# Supplementary note: a minibinder against the C-terminal domain of Nnr

The most distinctive residue of this site is a methionine on a loop of the target, a flexible, greasy side chain that a binder can cover from several directions. The target is the YjeF C-terminal domain of the bifunctional NAD(P)H-hydrate repair enzyme Nnr from *Pyrobaculum aerophilum*, an enzyme that repairs damaged nicotinamide cofactors. The structures here are computed, and so is every change in binding; nothing has been measured.

Target sequence: GPGDFAYLNFTRRADSKKGDHGRVLVIGGSLEYSGAPVYVALAALRAGVDLAVIAAPEPAAYAAKAISPDIIAIPLEGPRLSTKHVDKLASLAERFNVVAMGPGLGVEEETQEAVRELFRRLAGKRAMVIDADALKALRGVRASGAVVYTPHAGEFKALTGAEPPQSLSERMAVVREQAAALGGVILLKGRYDVISDGVRVKVNMTGTPAMTVGGTGDVLTGLVAAFLTKTSDPLEAAAVAAFVNGLAGEDAAAELGFHITASDLIERLPRVIRRY

Starting binder, 75 residues: MMERLEVNLSEESIKEDIKFFKKKKRKQMVKALKLVLVLLREYLEEGTDPDGFKVIAIGDDEIGFAFLDVEKKDN

In silico complex, binder last:
Amino acid sequence: GPGDFAYLNFTRRADSKKGDHGRVLVIGGSLEYSGAPVYVALAALRAGVDLAVIAAPEPAAYAAKAISPDIIAIPLEGPRLSTKHVDKLASLAERFNVVAMGPGLGVEEETQEAVRELFRRLAGKRAMVIDADALKALRGVRASGAVVYTPHAGEFKALTGAEPPQSLSERMAVVREQAAALGGVILLKGRYDVISDGVRVKVNMTGTPAMTVGGTGDVLTGLVAAFLTKTSDPLEAAAVAAFVNGLAGEDAAAELGFHITASDLIERLPRVIRRY
Amino acid sequence: MMERLEVNLSEESIKEDIKFFKKKKRKQMVKALKLVLVLLREYLEEGTDPDGFKVIAIGDDEIGFAFLDVEKKDN
């Protein structure tokens, strides 16, 4: 029915209270990649979460603080996420409703092992969004609790071993099968976003080719994380996030033409969300 | 406002639905139904029974919303 879309309830609740509505921890970044976790955190903040905190290796954490005074970043010793950080991060995560993990982490084996260990400790205890390099570490690792995977085509193949088909019907079938196998929600990004919890499939039609620039996936990750703080249905959170992300991109492209950026999307999020 | 239609998965029925919503100037529902038509043709080409699926087209021209909800029926 009409209530299947959490964004209608989210944007119309005037009595929302601070506290339990939006504490998001973003685990991302590395010596080479410092901007991605910032886009995730900023998107979550603009989507209305109460708190977004980045936990990132020192180079990325310090770079994040330099980008905006709105950024809270906790440095992890060294240039990359590794297993030595896992106990600290697992403890830190207890203060947050949702953990988003992956953007900018890199694919060194020590980092991939840290991702796997964090996933095993945290899934089932907090809702999680798994994106980017974290997807590449989790083939064959089953989810528990609310987990949303946000792959593009190449990351889908890395995560599942399956090449995403070109036809819509086959993409829907493969995404449904793989979500069931992983035990989580898969949001496969594309011309049409295909989203499944292993049973239901939703197809999002918002978005524009202009969104093929870097960082728009990080914005989507932040939106999924934000909406996971608002609904108990991770499929609904993913679907609304895909819709909002695509609409922000369409709005930006209508004003700015083909050359939009992730920052352009983030700027528009409050306007897009408030309309609903 | 937002319109929902459980689509009868036949080419004739979907084309009639598209014509109906075009006459009413419901652009987002037309967009959704055109994608359902693509989906139906893919099912038929692949030998997949369309009656095995429940497809809901959703559109709202005020907010630009166009979505498909698809559910495989139990076998």

The methionine is M205 of the target. In the starting model, the binder covers it with K31 and L35 from helix 2 and with A66 and L68 from strand 3. Strand 3 also runs alongside the target strand containing V201 and V203, pairing backbone to backbone with both. To one side, binder residues F65 and F67 pack against target F243. To the other, helix 2 of the binder lies over target residues S167 to M172, with E42 hydrogen-bonding to S169 and to the backbone of L168 and S169. Each mutant below is compared with the working design, the best found up to that point.

## Strand 3 of the binder and the M205 loop

The first mutant carries A66→R, in the middle of binder strand 3. Binding by the A66→R variant is predicted to trail far behind that of the working design, which stays unchanged. The original alanine is a small side chain resting on target M205. With arginine, long and positively charged, the model settles on no dependable arrangement, so no new contacts can be read. The old contact alone does not explain so large a loss.

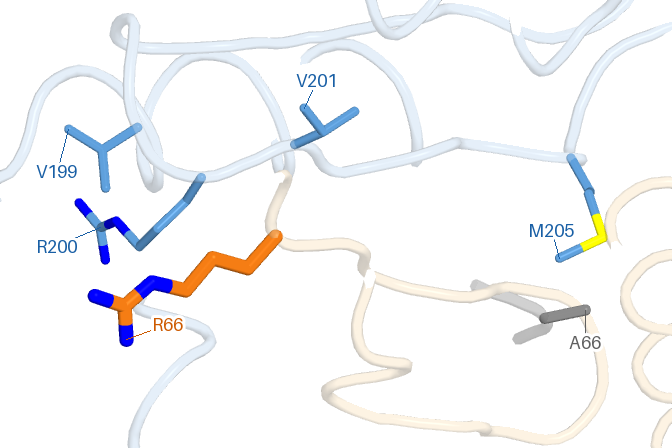
A66→R laid onto the earlier design's pose, with the old side chain in gray, the new one in orange and target residues V199, R200, V201 and M205 in blue. In every panel, a dashed line is a polar contact in that particular model; the discussion ignores those that don't recur across predictions.

A66→N places a shorter, uncharged polar side chain at the same position. A66→N: predicted binding deteriorates sharply versus the working design, and the edit is dropped. The alanine's packing on target M205 is again replaced by a pose too uncertain to interpret. Asparagine is only moderately larger than alanine and carries no charge, so neither great length nor charge can be the whole explanation here.

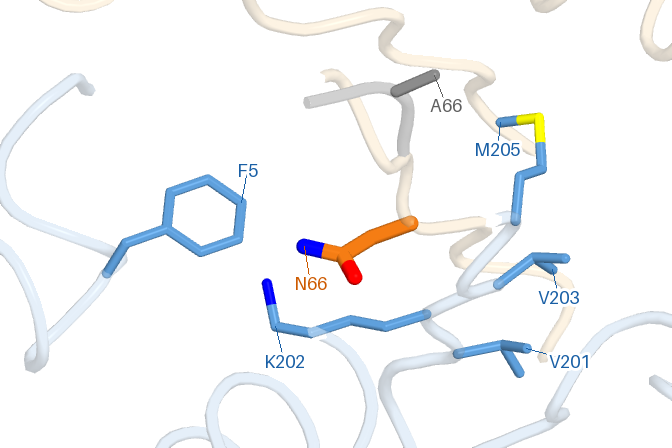
A66→N laid onto the earlier design's pose, with target residues F5, V201, K202, V203 and M205.

A66→E brings a negative charge to this spot. The model's guess is that A66→E weakens binding by a large margin, and alanine is kept. As before, the contact with target M205 gives way to no trustworthy placement. Arginine and glutamate have opposite charges and share this outcome, so the sign of the charge does not seem to decide it in this background. The contacts do not say what does.

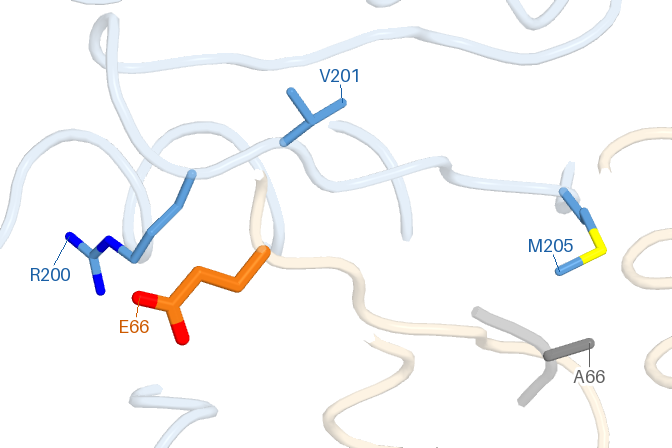
A66→E laid onto the earlier design's pose, with target residues R200, V201 and M205.

Next along the strand is F65→L, which exchanges an aromatic ring for a smaller branched side chain. F65→L, predicted call: much worse. The working design keeps its phenylalanine, which packs on two aromatic residues of the target, F5 and F243. The leucine mutant has no reliable pose. A likely reason is that leucine, though still greasy, lacks the flat ring that suits aromatic neighbors.

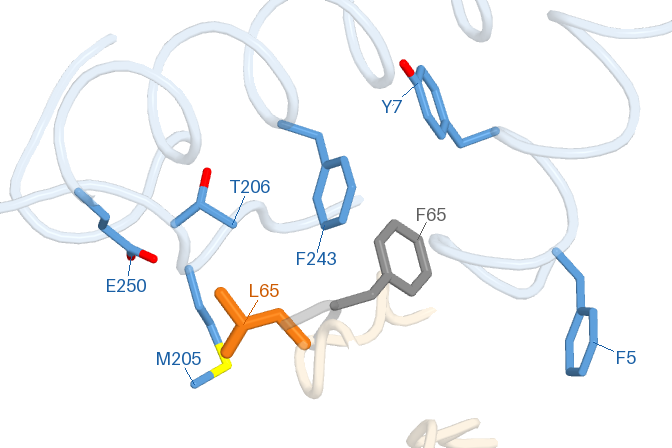
F65→L, with target residues F5, Y7, M205, T206, F243 and E250.

L68→F makes the opposite kind of exchange, from leucine to a larger aromatic side chain. In this model, L68→F appears to leave the binder far worse at binding the target, and it is not carried forward. Leucine 68 packs on target V203 and M205, while its backbone pairs with that of V203. With phenylalanine, the predicted complex loses its definition. The ring may simply be too bulky for a place that leucine fills.

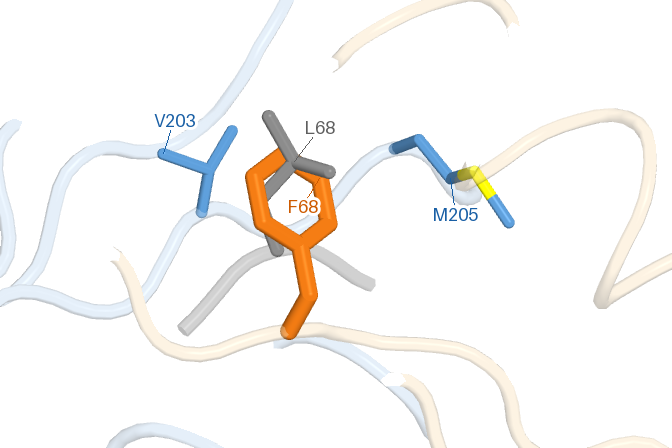
L68→F, with target residues V203 and M205.

D69→K reverses a charge one position further on. Binding by the D69→K variant is predicted to fall far short of the working design's, so the aspartate remains. That aspartate forms a salt bridge with target K202. A lysine there would set two positive charges against each other, which probably contributes to the loss. The model offers no confident placement from which to check this.

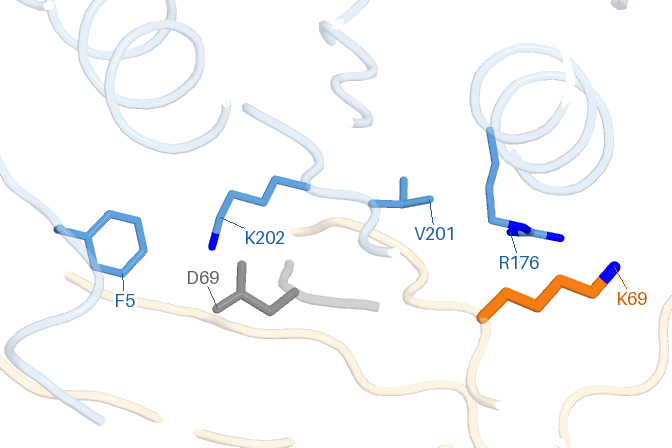
D69→K laid onto the earlier design's pose, with target residues F5, R176, V201 and K202.

L68→Y returns to the leucine position with a ring that also carries a hydroxyl group. L68→Y: predicted binding deteriorates greatly versus the working design, which is again retained. The leucine's packing on target V203 and M205 is not replaced by any arrangement the model trusts. Like phenylalanine, tyrosine is much larger than leucine, and size is the plainest shared explanation.

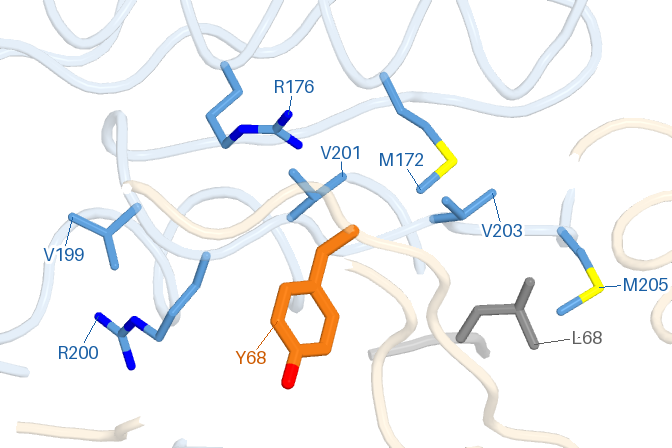
L68→Y laid onto the earlier design's pose, with target residues M172, R176, V199, R200, V201, V203 and M205.

## The loop facing Y276 and the end of strand 3

I63→T lies in the loop just before binder strand 3, where isoleucine packs on target Y276. The model's guess is that I63→T strengthens binding, and the edit is carried forward into the working design. Threonine is smaller and more polar than isoleucine, yet it still packs on Y276. Because the listed contact is the same before and after, it does not account for the gain. A hydroxyl group may be more at ease than a fully greasy side chain beside a tyrosine, but that is only an inference.

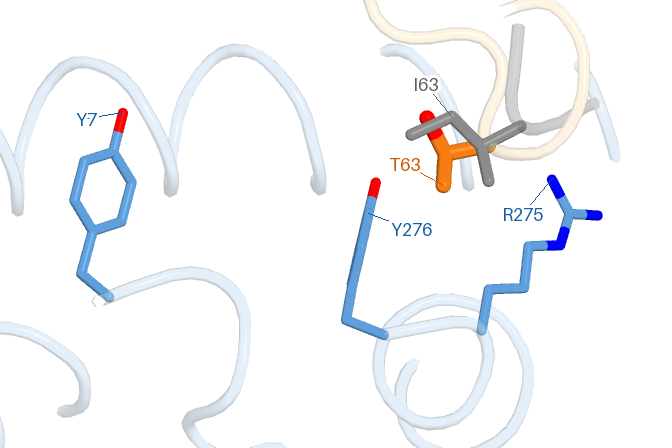
I63→T, with target residues Y7, R275 and Y276.

K72→P sits near the far end of binder strand 3. K72→P, predicted call: no difference. The working design, now with T63, keeps its lysine. That lysine lies close to target R176, positive charge near positive charge; proline removes the charge and packs on the arginine instead. Easing the repulsion might be expected to help, but any benefit appears too small to show or is offset elsewhere.

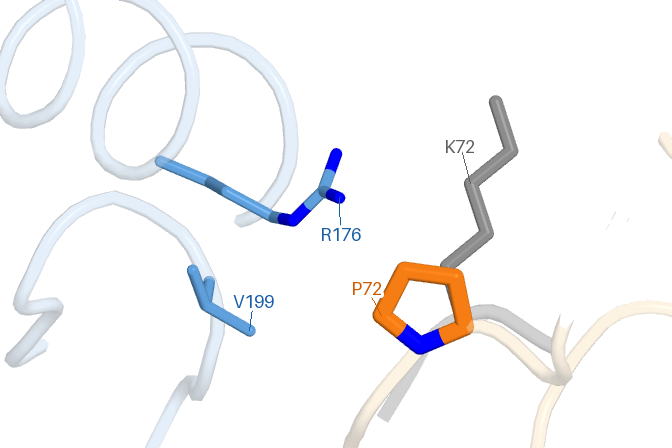
K72→P, with target residues R176 and V199.

L68→Y appears once more, this time alongside T63. In this model, L68→Y appears to leave the binder far worse at binding the target, and leucine stays. Here the altered contacts can be read. Tyrosine 68 merely grazes target K202, having lost both the packing on V203 and M205 and the backbone pairing with V203. Elsewhere, binder K31 comes away from M205 and F67 from target A239 and F243. A new hydrogen bond between T63 and Y276 does not make up for this. The tyrosine's bulk has probably pushed the strand out of register with its surroundings.

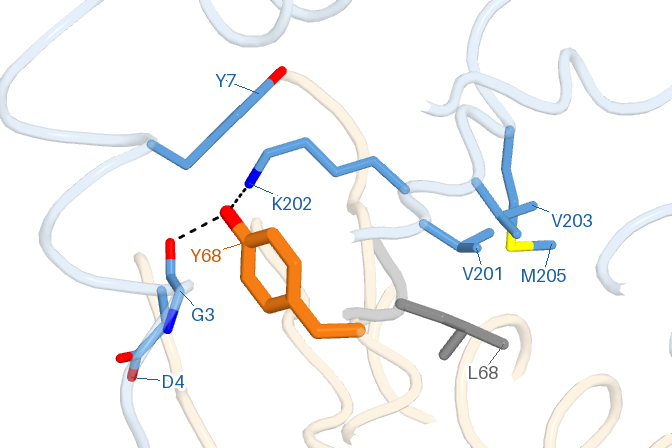
L68→Y on the design carrying T63, with target residues G3, D4, Y7, V201, K202, V203 and M205.

## Helix 2 and the center of the strand

E42→K moves to binder helix 2 and replaces an acid with a base. Binding by the E42→K variant is predicted to trail the working design's by a wide margin, so the glutamate is kept. It hydrogen-bonds to target S169 and to the backbone of L168 and S169, and it packs on S167 and L168. None of this can be traced in the mutant, whose pose is unreliable. Lysine has the opposite charge and a longer chain, and is probably a poor stand-in for a carboxylate held by so many hydrogen bonds.

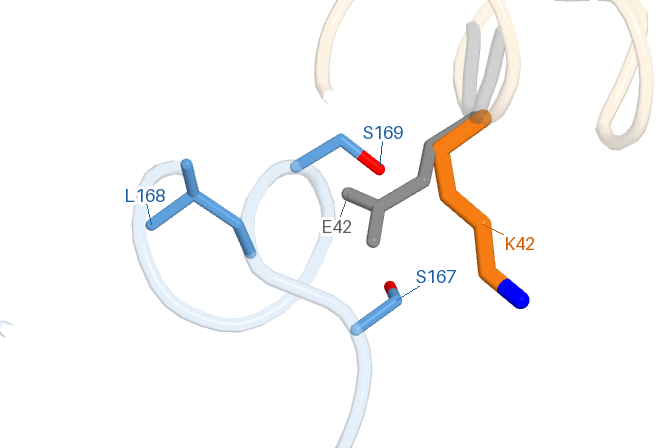
E42→K laid onto the earlier design's pose, with target residues S167, L168 and S169.

F67→L trims an aromatic side chain in binder strand 3. F67→L: predicted binding holds steady versus the working design, which keeps phenylalanine. The ring packs on target K202, V203, N204, A239 and F243; leucine retains only K202 and V203. Losing that much contact without a predicted penalty suggests that a greasy side chain of moderate size is enough here.

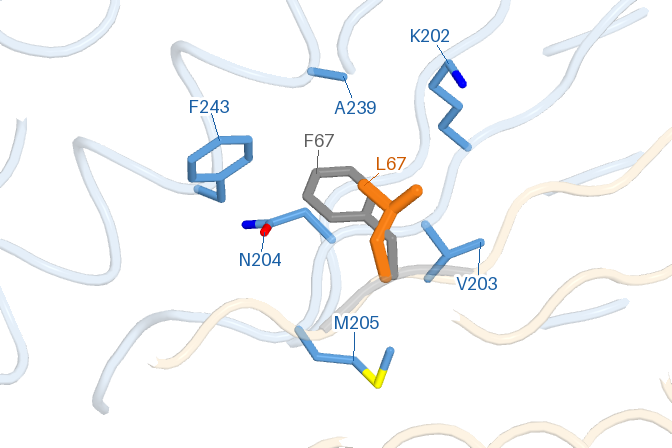
F67→L, with target residues K202, V203, N204, M205, A239 and F243.

L39→F enlarges a greasy residue on helix 2. The model's guess is that L39→F weakens binding severely, and the edit is discarded. Leucine 39 packs on target S169 and M172, whereas the phenylalanine mutant yields no dependable pose. The wider, stiffer ring may not fit between the helix and this part of the target.

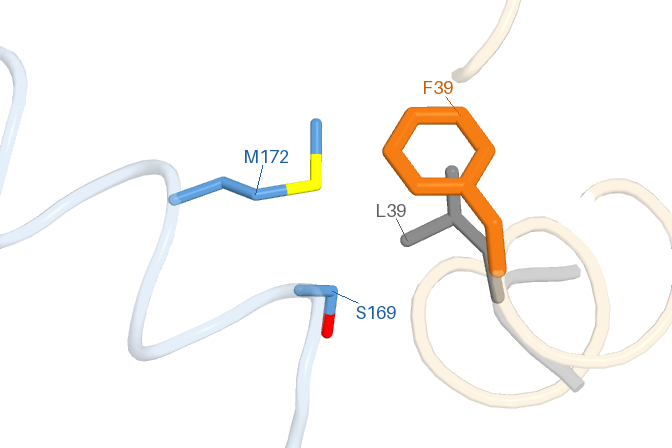
L39→F, with target residues S169 and M172.

A66→R now recurs on the design carrying T63. A66→R, predicted call: better. The edit joins the working design. Alanine 66 had only glancing contact with target V203, N204, M205 and F243. Arginine packs on M205 and T206 and forms a salt bridge with target E250, while its backbone pairs with that of M205. Binder F65 also gains packing on Y276, and F67 on Y7, although K31 loses M205 and F67 loses K202 and V203. The new salt bridge is a plausible source of the gain. The backgrounds of the two A66→R mutants differ only at residue 63, but the contacts do not show how threonine makes the difference.

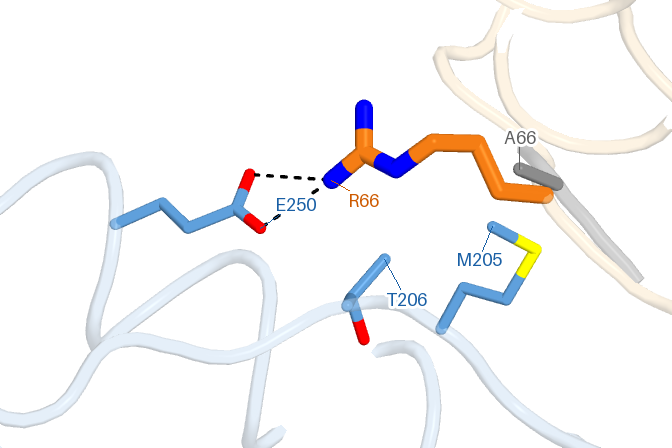
A66→R on the design carrying T63, with target residues M205, T206 and E250.

## The resulting design

The best design carries I63→T and A66→R, and its binding is predicted to be far better than the starting binder's.

Final sequence: MMERLEVNLSEESIKEDIKFFKKKKRKQMVKALKLVLVLLREYLEEGTDPDGFKVIAIGDDETGFRFLDVEKKDN

Its modelled interface is well defined. Helix 2 keeps its hold on target S167 to M172, and strand 3 still pairs with V201 and V203, now with M205 as well. The backbone of T63 hydrogen-bonds to Y276. Binder R4, never edited, forms a salt bridge with target D4.

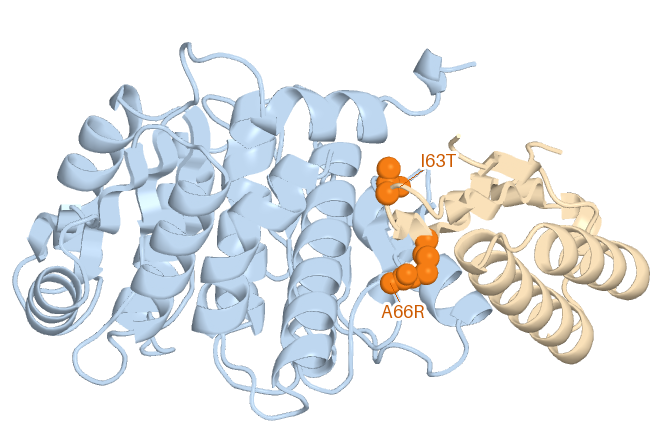
The whole final complex, with the target in pale blue, the binder in pale orange and the side chains that differ from the start as orange spheres.

## What this site asks of a binder

The predictions favor a binder that lays a strand along target V201 to M205 and a helix over S167 to M172. On the strand, position 68 calls for leucine: both aromatic replacements fail, tyrosine in two backgrounds. Position 69 favors an acid to meet target K202, and lysine is best avoided. Position 65 favors phenylalanine among the aromatic residues of the target, since leucine does poorly. On the helix, position 42 favors glutamate for the hydrogen bonds around S169, and position 39 a leucine rather than a bulkier ring.

Other positions are more forgiving. Leucine serves about as well as phenylalanine at 67, and proline about as well as lysine at 72. Threonine is preferred to isoleucine at 63, beside Y276.

Position 66 teaches the most caution. Arginine there is favored for reaching target E250, but only with threonine at 63; beside isoleucine it fails, as do asparagine and glutamate, which remain untested with threonine. An edit rejected in one background may therefore merit another look after a neighbor changes.